Reshaping a minibinder against a conserved Clostridium protein

The surface this binder covers spans several helices, a strand and the adjoining loops of a conserved Clostridium protein, possibly just one domain of it. Aromatic and greasy side chains sit there among charged ones, and the 94-residue minibinder meets them mostly with its own strands. Every structure and change in binding described here is computed, not measured.

The target: MTLKNNKFIITYGLDNKENEVIDKISNSKNFSSHKIIEKSMAGMKLKDIIDESTNIIKAVKIPDEKIILFNNLTESELSSSMKEIKSGFLTSPIFAVVTQTSVEWTFDYLINHLMQEREWFKKQQQQKKK

The starting binder: MEKLNKHSPFTKEELRKAILKKFPEFTNLKILEAEYYEDFISVAATDLFKDEDDDDFFYLLFFEIYVDKNGNVLEVKLPSKHLYDYEDYEDFFN

In silico complex, binder last:
């Protein structure tokens, strides 16, 4: 087993201009890749998408959301990447980190999970303002 | 593993205290819910974490925490970890 650069960004739902921003970040920071998830991949486990292995599973219904997942970036790399994305995007995507748990989920499950968690957090903001 | 048809024998505050006893670094820990099983309690919880280097973002962590019937923490899993800009969510930090 060899140590490899496994720093990469996974995206879903971005337009061409947004994907160019991600490509610039990935190139300038020497990340290993920018992996784009297509709707046809929604039934695949995230780990299989990352490994670029296996057949595309029959598409399941998946929301139109913008998702950016970071893998193995340092805190400084995360901070600078988010600043560049924020300056280059008109709307804010969901930002999350790949975890040992979520890597085992199908992407359709993952995206719905993240959306539910975002909704929960919005409710916490409303409660704090009381 | 089979979920019992009863609520957790611990209150959320008791679970929070038990978890914080082992993990005092979860400074913004919030217990969402607890499910009682034959041998353990499954606890859904969140925490807010900001790195010591004081970058412009913070993490929102969603945990699955397994606690035994005596209140001892058995395992901590981290299903998801979100990133947010600190300036938009300052109310969640002490």
């Amino acid at each position: 087993m060899t140590l490899k650069n496994n720093k990469f960004i996974i995206t879903y739902g971005l337009d061409n201009k947004e994907n160019e921003v991600i490509d610039k970040i990935s190139n300038s920071k020497n990340f290993s890749s920018h992996k784009i998830i297509e709707k046809s991949m929604a039934g695949m486990k995230l780990k299989d998408i990352i490994d670029e292995s296996t057949n595309i599973i029959k598409a399941v219904k998946i929301p139109d959301e913008k998702i950016i997942l970071f893998n193995n970036l340092t805190e400084s790399e995360l901070s600078s990447s988010m600043k560049e994305i924020k300056s280059g995007f008109l709307t804010s995507p969901i930002f999350a980190v790949v975890t040992q748990t979520s890597v085992e989920w199908t992407f359709d499950y993952l995206i719905n999970h993240l959306m539910q968690e975002r909704e929960w957090f919005k409710k916490q903001q409303q409660q704090k303002k009381k | 593993m089979e979920k019992l048809n009863k609520h957790s024998p611990f209150t959320k505050e008791e679970l929070r205290k038990a978890i914080l006893k082992k993990f005092p670094e979860f400074t913004n820990l919030k217990i969402l819910e607890a499910e009682y099983y034959e041998d353990f309690i499954s606890v859904a919880a969140t925490d807010l974490f900001k790195d010591e280097d004081d970058d412009d973002f913070f993490y929102l962590l969603f945990f699955e925490i397994y606690v035994d019937k005596n209140g001892n923490v058995l395992e901590v899993k981290l299903p998801s970890k979100h990133l947010y800009d600190y300036e938009d969510y300052e109310d969640f930090f002490n």

A script picks the swaps, all in the binder. Each mutant is built on the current lead and compared with it, beginning with the starting design.

Leu32, in the binder's first strand, rests against the target's Trp120. With p.Leu32Arg, would the predicted complex be more or less stable?

Result: About equally stable. Arg32 still lies against Trp120, probably because arginine's long hydrocarbon stem can stand in for leucine.

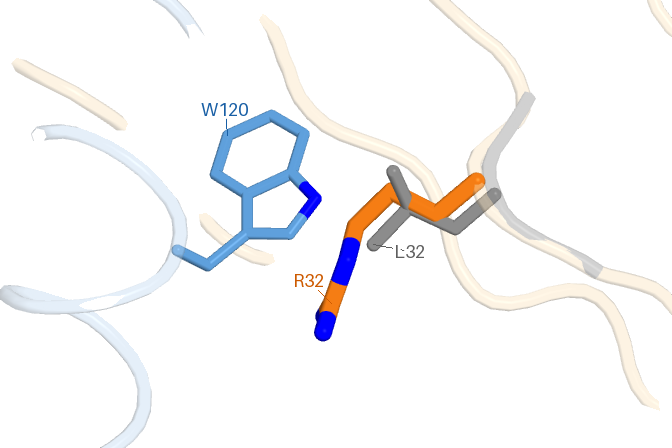
The p.Leu32Arg swap beside the target's Trp120, with the old side chain gray, the new one orange and the target blue. Throughout, dashed lines are the polar contacts of just the one model drawn; the discussion ignores those that don't recur across predictions.

At the same contact with the target's Trp120, is p.Leu32Ile predicted to be affinity-enhancing, affinity-reducing or neutral?

Result: Neutral. Isoleucine also reaches the ring, so this position seems undemanding about side-chain shape.

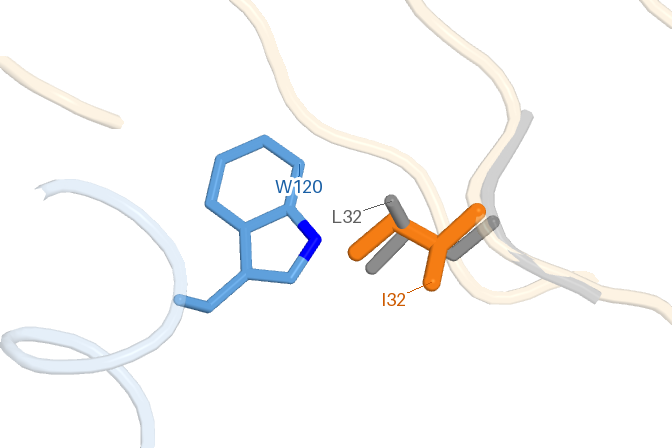
The p.Leu32Ile swap and the target's Trp120.

Binder Leu48, in the second strand, touches the target's Phe121. Binder Leu83, in the fourth, nestles among the target's Leu78, Met82, Phe95 and Ala96 and bonds to Phe95 backbone to backbone. What is the expected effect of p.Leu48Val/p.Leu83Asp?

Result: Expected to diminish binding. Val48 makes no lasting contact, while Asp83 keeps the backbone bond but loses Ala96. Burying a carboxylate among greasy side chains is a likely cost, though either swap could contribute.

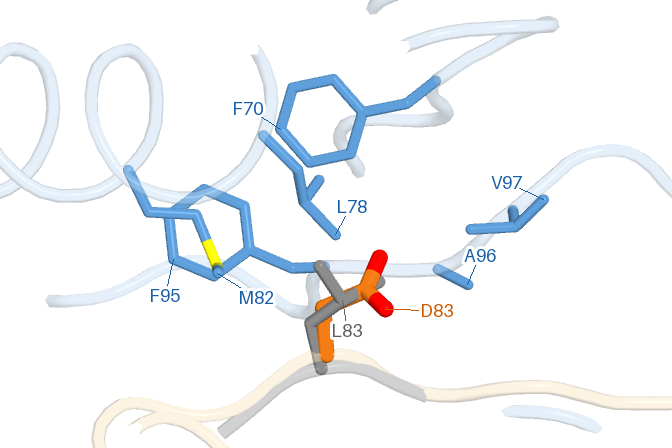
The p.Leu83Asp swap among the target's Phe70, Leu78, Met82, Phe95, Ala96 and Val97.

In the binder's fourth strand, Leu78 hydrogen-bonds through its backbone to the target's Thr99, and Lys81 both leans on the target's Val97 and pairs with its backbone. Is p.Leu78Lys/p.Lys81Arg predicted to sacrifice binding strength?

Result: Yes, predicted strength falls. Arg81 keeps the Val97 contacts, while the backbone bond from position 78 moves to the target's Thr101. The strand may sit less comfortably, but the contacts don't single out either swap.

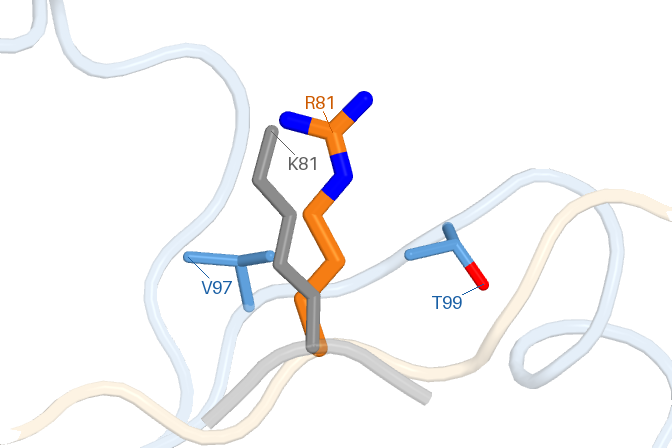
The p.Lys81Arg swap near the target's Val97 and Thr99.

Phe92, in the binder's last helix, lies against the target's Phe121, Gln124, Gln125 and Lys128. What does p.Phe92Asp do to predicted affinity?

Result: Nothing meaningful. Asp92 only grazes Gln125, yet the design holds steady, suggesting that the ring's packing at this edge of the interface is worth little.

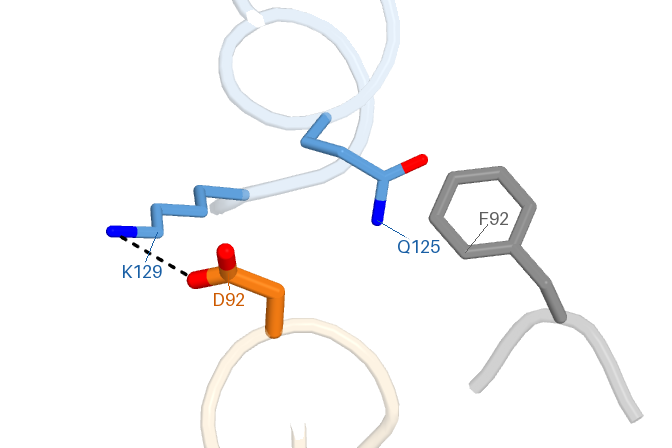
The p.Phe92Asp swap near the target's Gln125 and Lys129, with the old binder laid onto the new pose.

Binder Leu78 engages the target's Thr99 through its backbone. Would p.Leu78Tyr make the modelled complex more or less stable?

Result: Less stable. The bond moves to the target's Thr101, and the binder's neighboring Pro79 loses its contacts with both threonines. A bulky ring here probably disturbs how the strand meets the target's loop.

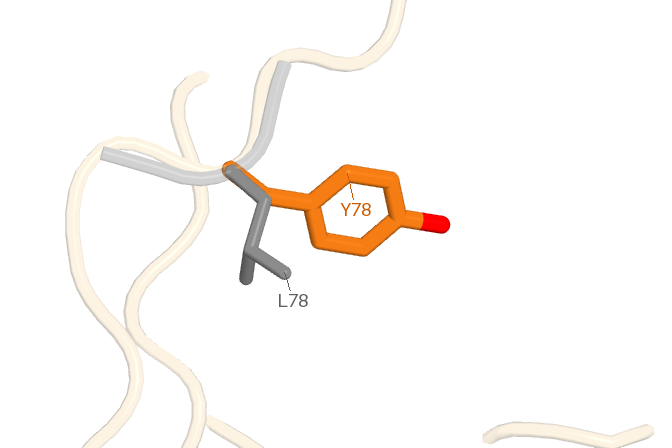
The p.Leu78Tyr swap, with no target residue close enough to be drawn.

Phe57, in the binder's third strand, covers the target's Glu75, Leu78 and Ser79, while binder Lys81 lies along the target's Val97. How should we classify the predicted effect of p.Phe57Asn/p.Lys81Gly on affinity?

Result: Strongly affinity-reducing. Asn57 merely brushes Ser79, and Gly81 keeps the backbone bond with no side chain left to pack. Both swaps strip away nonpolar surface, and glycine may also loosen the strand, so their shares can't be separated.

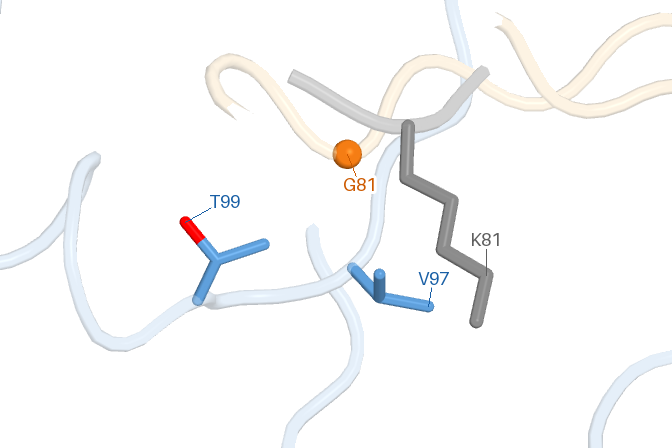
The p.Lys81Gly swap near the target's Val97 and Thr99.

In the binder's last helix, Asp88 just reaches the target's Lys86, and Phe92 rests on the target helix carrying Phe121. In short, what should we expect from p.Asp88Glu/p.Phe92Gln?

Result: Expected to have no real effect. Glu88 skims the target's Gln125, and Gln92 packs only against Phe121. Again the ring at position 92 looks dispensable.

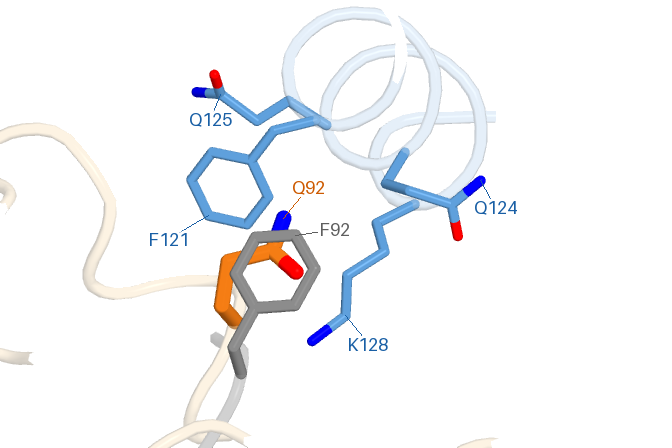
The p.Phe92Gln swap with the target's Phe121, Gln124, Gln125 and Lys128.

Leu60, in the binder's third strand, touches the target's Trp120 and Phe121, and binder Lys81 pairs with the target's Val97. Does p.Leu60Val/p.Lys81Arg give up predicted binding strength?

Result: Yes, a great deal. No reliable pose emerges, so there are no new contacts to read. Arg81 kept its contacts in an earlier mutant, which casts suspicion on valine fitting poorly against the aromatic pair, but that remains an inference.

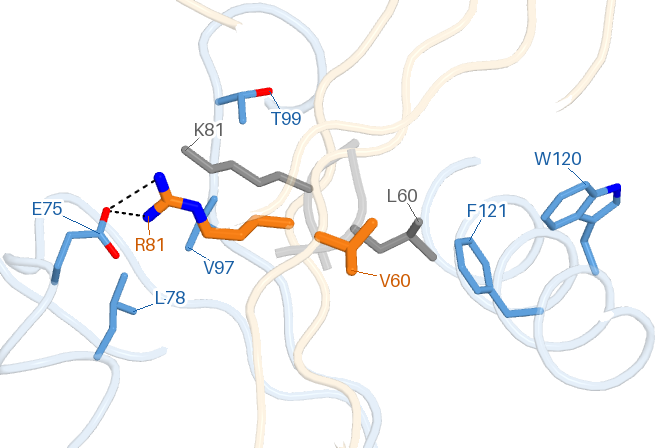
The p.Leu60Val/p.Lys81Arg swaps, with target residues including Val97, Trp120 and Phe121.

Farther along the third strand, binder Phe62 sits against the target's Glu117 and Trp120. What does p.Phe62Met do to computed affinity?

Result: Lowers it sharply. Met62 keeps Glu117 but loses Trp120, as does the binder's Lys30. A flexible methionine apparently cannot replace a flat, rigid ring against the tryptophan.

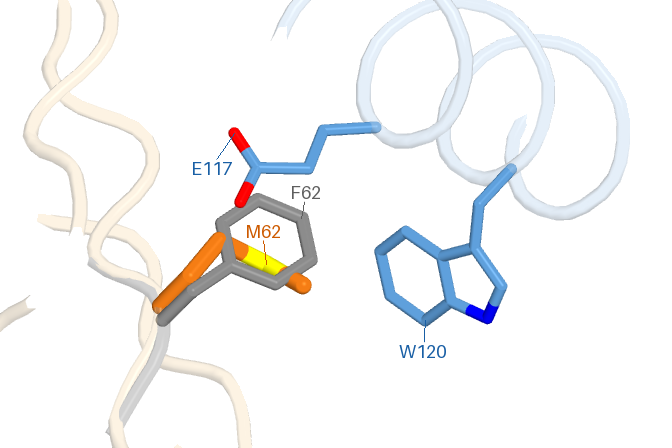
The p.Phe62Met swap with the target's Glu117 and Trp120.

Binder Glu87 forms a salt bridge with the target's Lys86, and Phe92, in the same binder helix, packs around the target's Gln125. With p.Glu87Gln/p.Phe92Asp, is the predicted complex more or less stable?

Result: About equally stable. Gln87 has no persistent partner, and Asp92 makes only glancing contacts. The salt bridge seems to add little, as is common for charge pairs exposed to water.

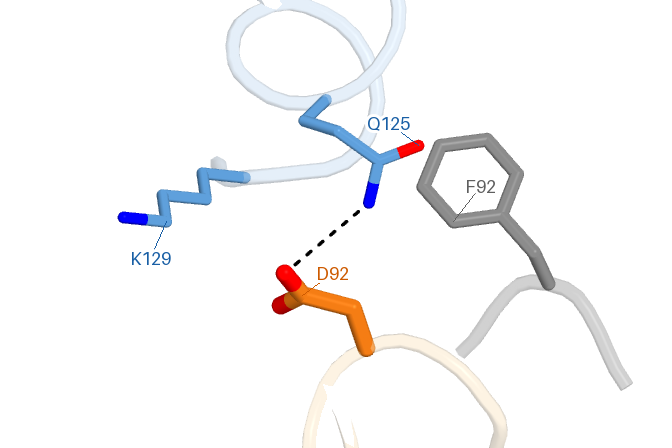
The p.Phe92Asp swap near the target's Gln125 and Lys129, with the old binder superimposed on the new pose.

Back in the fourth strand, binder Leu78 bonds to the target's Thr99, and binder Ser80 hydrogen-bonds to the target's Glu117. Is p.Leu78Phe/p.Ser80Glu predicted to enhance affinity, reduce it or be neutral?

Result: Affinity-reducing. Phe78 packs against Thr99 without the backbone bond. Glu80 reaches the target's Trp105, His113 and Leu114 and bonds to His113, but puts a negative charge beside Glu117. That repulsion, another ring at position 78, or both may outweigh the added contacts.

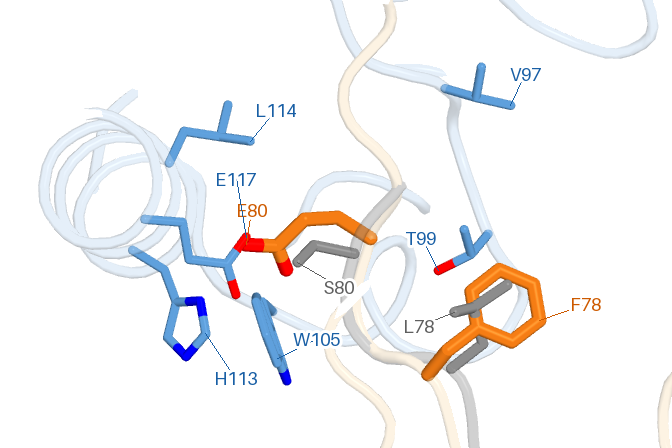
The p.Leu78Phe/p.Ser80Glu swaps, with target residues including Thr99, Trp105, His113 and Glu117.

Binder Tyr59, in the third strand, touches the target's Leu78. Binder His82, in the fourth, packs against the target's Leu114 and Glu117 and hydrogen-bonds to the latter. What is the expected effect of p.Tyr59Phe/p.His82Arg?

Result: Expected to diminish binding greatly. Phe59 keeps its contact and adds the target's Glu75, while Arg82 forms a salt bridge with Glu117 and bonds to the target's Phe95 backbone. These attractive contacts don't explain the drop. Arginine may be too long for the space, as binder Phe57 also slips off the target's Leu78, but neither swap is tested alone.

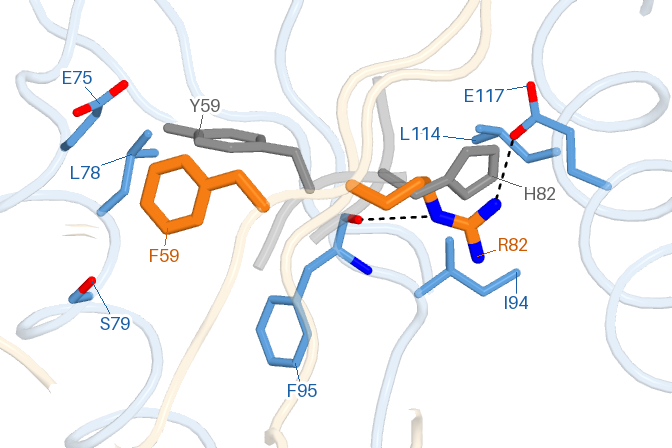
The p.Tyr59Phe/p.His82Arg swaps, with target residues including Glu75, Leu78, Phe95, Leu114 and Glu117.

Binder Leu78 and Ser80 hydrogen-bond to the target's Thr99 and Glu117, respectively. Is p.Leu78Glu/p.Ser80Thr predicted to sacrifice binding strength?

Result: No, predicted strength improves, and this mutant becomes the current lead. Glu78 packs against Thr99 and bonds to the backbone of the target's Gln100. Thr80 keeps the Glu117 bond and adds packing against the target's Trp105, plausibly because threonine retains serine's hydroxyl and brings an extra methyl group. Binder Glu33 and Ala44 also replace Lys30 and Thr46 on the target's Trp120, but that shift appears in weaker mutants too.

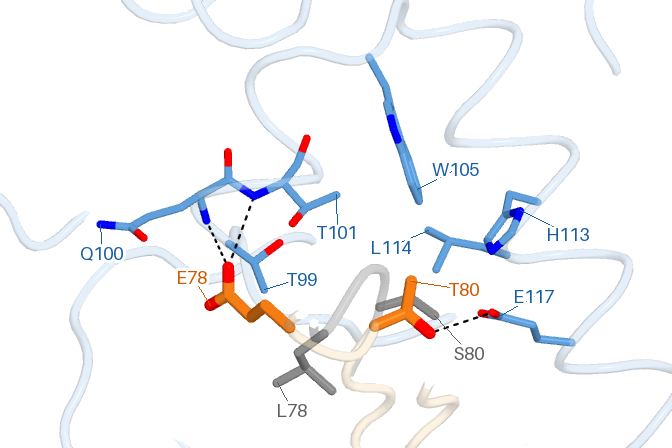
The p.Leu78Glu/p.Ser80Thr swaps, with target residues including Thr99, Gln100, Trp105 and Glu117.

In the current lead, binder Pro79 sits between those two swaps and hardly touches the target's Thr99. What does p.Pro79Ala do to predicted affinity?

Result: Raises it, so Ala79 joins Glu78 and Thr80 in the current lead. Ala79 makes a backbone bond to Thr99 and packs against the target's Trp105. Glu78 trades its Gln100 bond for a backbone bond to Thr99, and Thr80 reaches the target's Leu114. Removing proline's ring frees a backbone NH and probably lets the strand settle against the target.

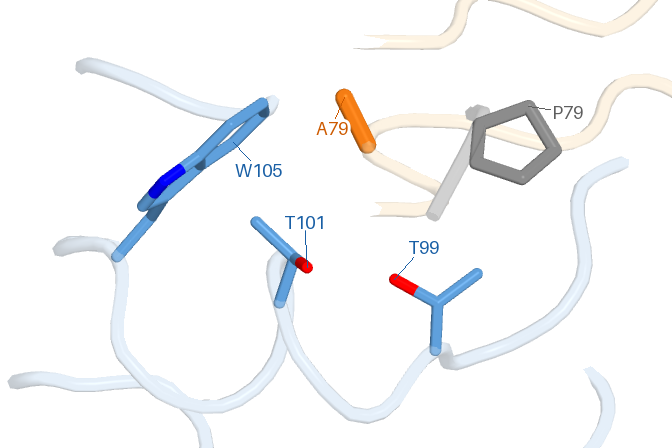
The p.Pro79Ala swap with the target's Thr99, Thr101 and Trp105.

Binder Asn72 lies in a loop with no regular target contact, while binder Glu78 now packs on the target's Thr99 and makes backbone bonds to Thr99 and Thr101. Would p.Asn72Lys/p.Glu78Leu make the modelled complex more or less stable?

Result: About equally stable, and the current lead stays. Lys72 finds no partner, and Leu78 reproduces the glutamate's contacts. This hints that Thr80 supplied more of the earlier gain than Glu78 did, though threonine is never tested alone.

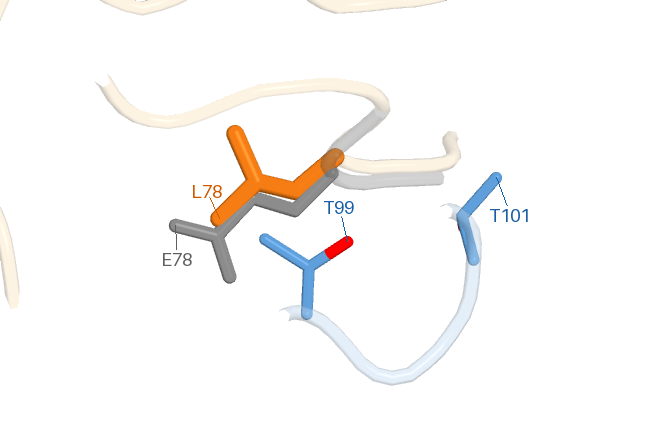
The p.Glu78Leu swap with the target's Thr99 and Thr101.

In the current lead, binder Leu60 packs against the target's Phe121. Is p.Leu60Tyr predicted to be affinity-enhancing, affinity-reducing or neutral?

Result: Strongly affinity-reducing. Tyr60 keeps Phe121 and gains a hydrogen bond to the target's Gln124, but binder Glu33 and Ala44 come away from the target's Trp120. The larger ring probably wedges the surfaces apart. Together with the valine mutant, this suggests a space that suits leucine's size and shape.

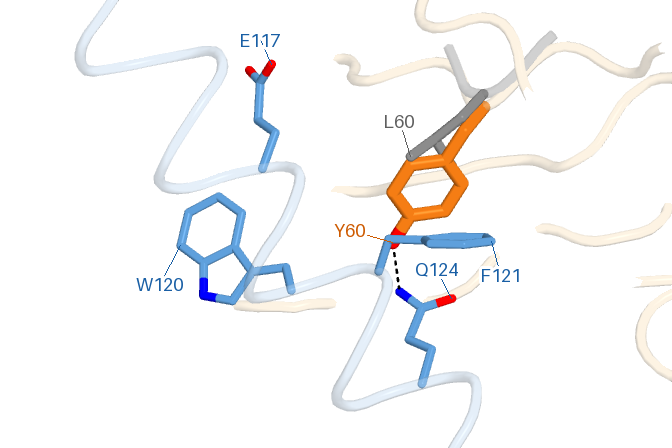
The p.Leu60Tyr swap with the target's Glu117, Trp120, Phe121 and Gln124.

Tyr89, in the binder's last helix, rests on the target's Phe121 and Gln125. What effect is p.Tyr89His expected to have on binding?

Result: Essentially none. His89 loses Phe121 but touches and hydrogen-bonds to Gln125. The trade may be even, or this helix may simply contribute little.

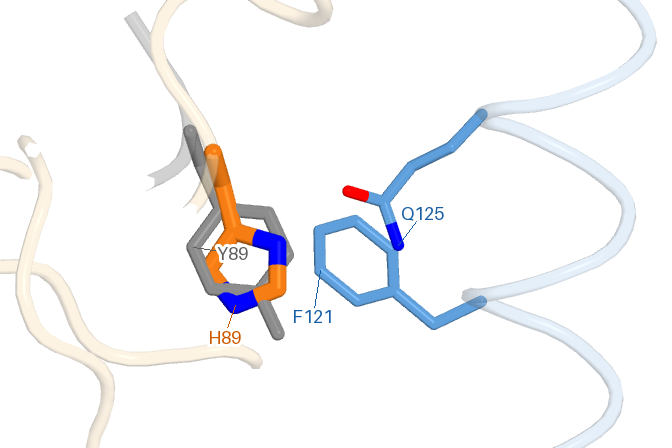
The p.Tyr89His swap with the target's Phe121 and Gln125.

Binder Glu52 sits in a loop with no consistent target contact. Does p.Glu52Asp cost any predicted binding strength?

Result: No, predicted strength is preserved. Asp52 has the same charge and likewise no partner, so the interface has little reason to change.

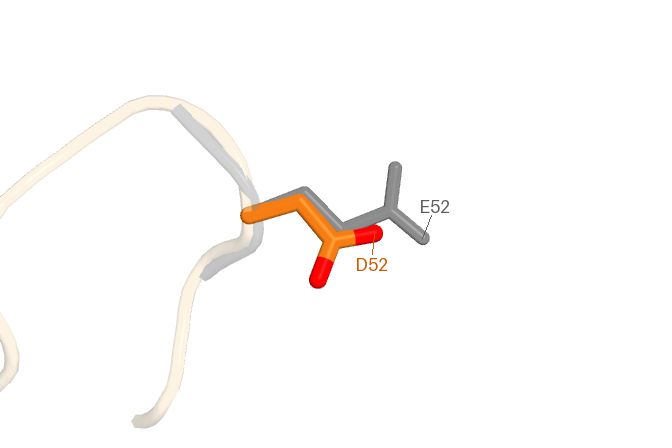
The p.Glu52Asp swap, with no target residue near enough to be drawn.

The best design overall carries p.Leu78Glu/p.Pro79Ala/p.Ser80Thr, three adjacent swaps in the fourth strand. Its modelled interface is confident, and it is predicted to bind far better than the starting design.

The final binder: MEKLNKHSPFTKEELRKAILKKFPEFTNLKILEAEYYEDFISVAATDLFKDEDDDDFFYLLFFEIYVDKNGNVLEVKEATKHLYDYEDYEDFFN

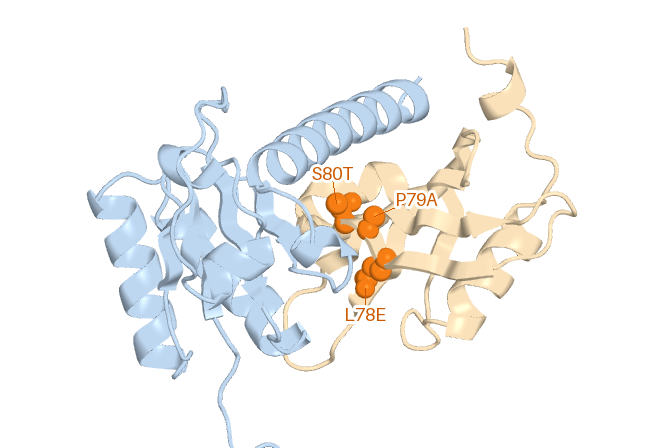
The whole final complex, with the target pale blue, the binder pale orange and the side chains that differ from the start as orange spheres.

So what does this target want? The predictions favor a binder strand that fits closely along the target's Phe95, Val97 and Thr99. That means alanine over proline at binder position 79, a small side chain with a hydroxyl at 80, apparently best as threonine, and glutamate or leucine at 78, where mutants with rings or lysine fare worse. They also favor keeping the binder's Lys81 along the target's Val97, His82 against its Glu117 and a greasy Leu83 in its nonpolar pocket, although that evidence comes from paired swaps.

On the target's helices, the predictions favor phenylalanine at binder position 62 against Trp120 and leucine at 60 against Phe121, and probably a ring at 57 over Glu75 and Ser79. Binder positions 32, 52, 72, 87, 88, 89 and 92 tolerate the swaps tried. The changes to avoid are resizing Leu60, replacing the ring of Phe62 and, less certainly, burying a charge at 83 or placing an acid beside the target's Glu117. In these models, an extra hydrogen bond or salt bridge does not appear to make up for a poor fit.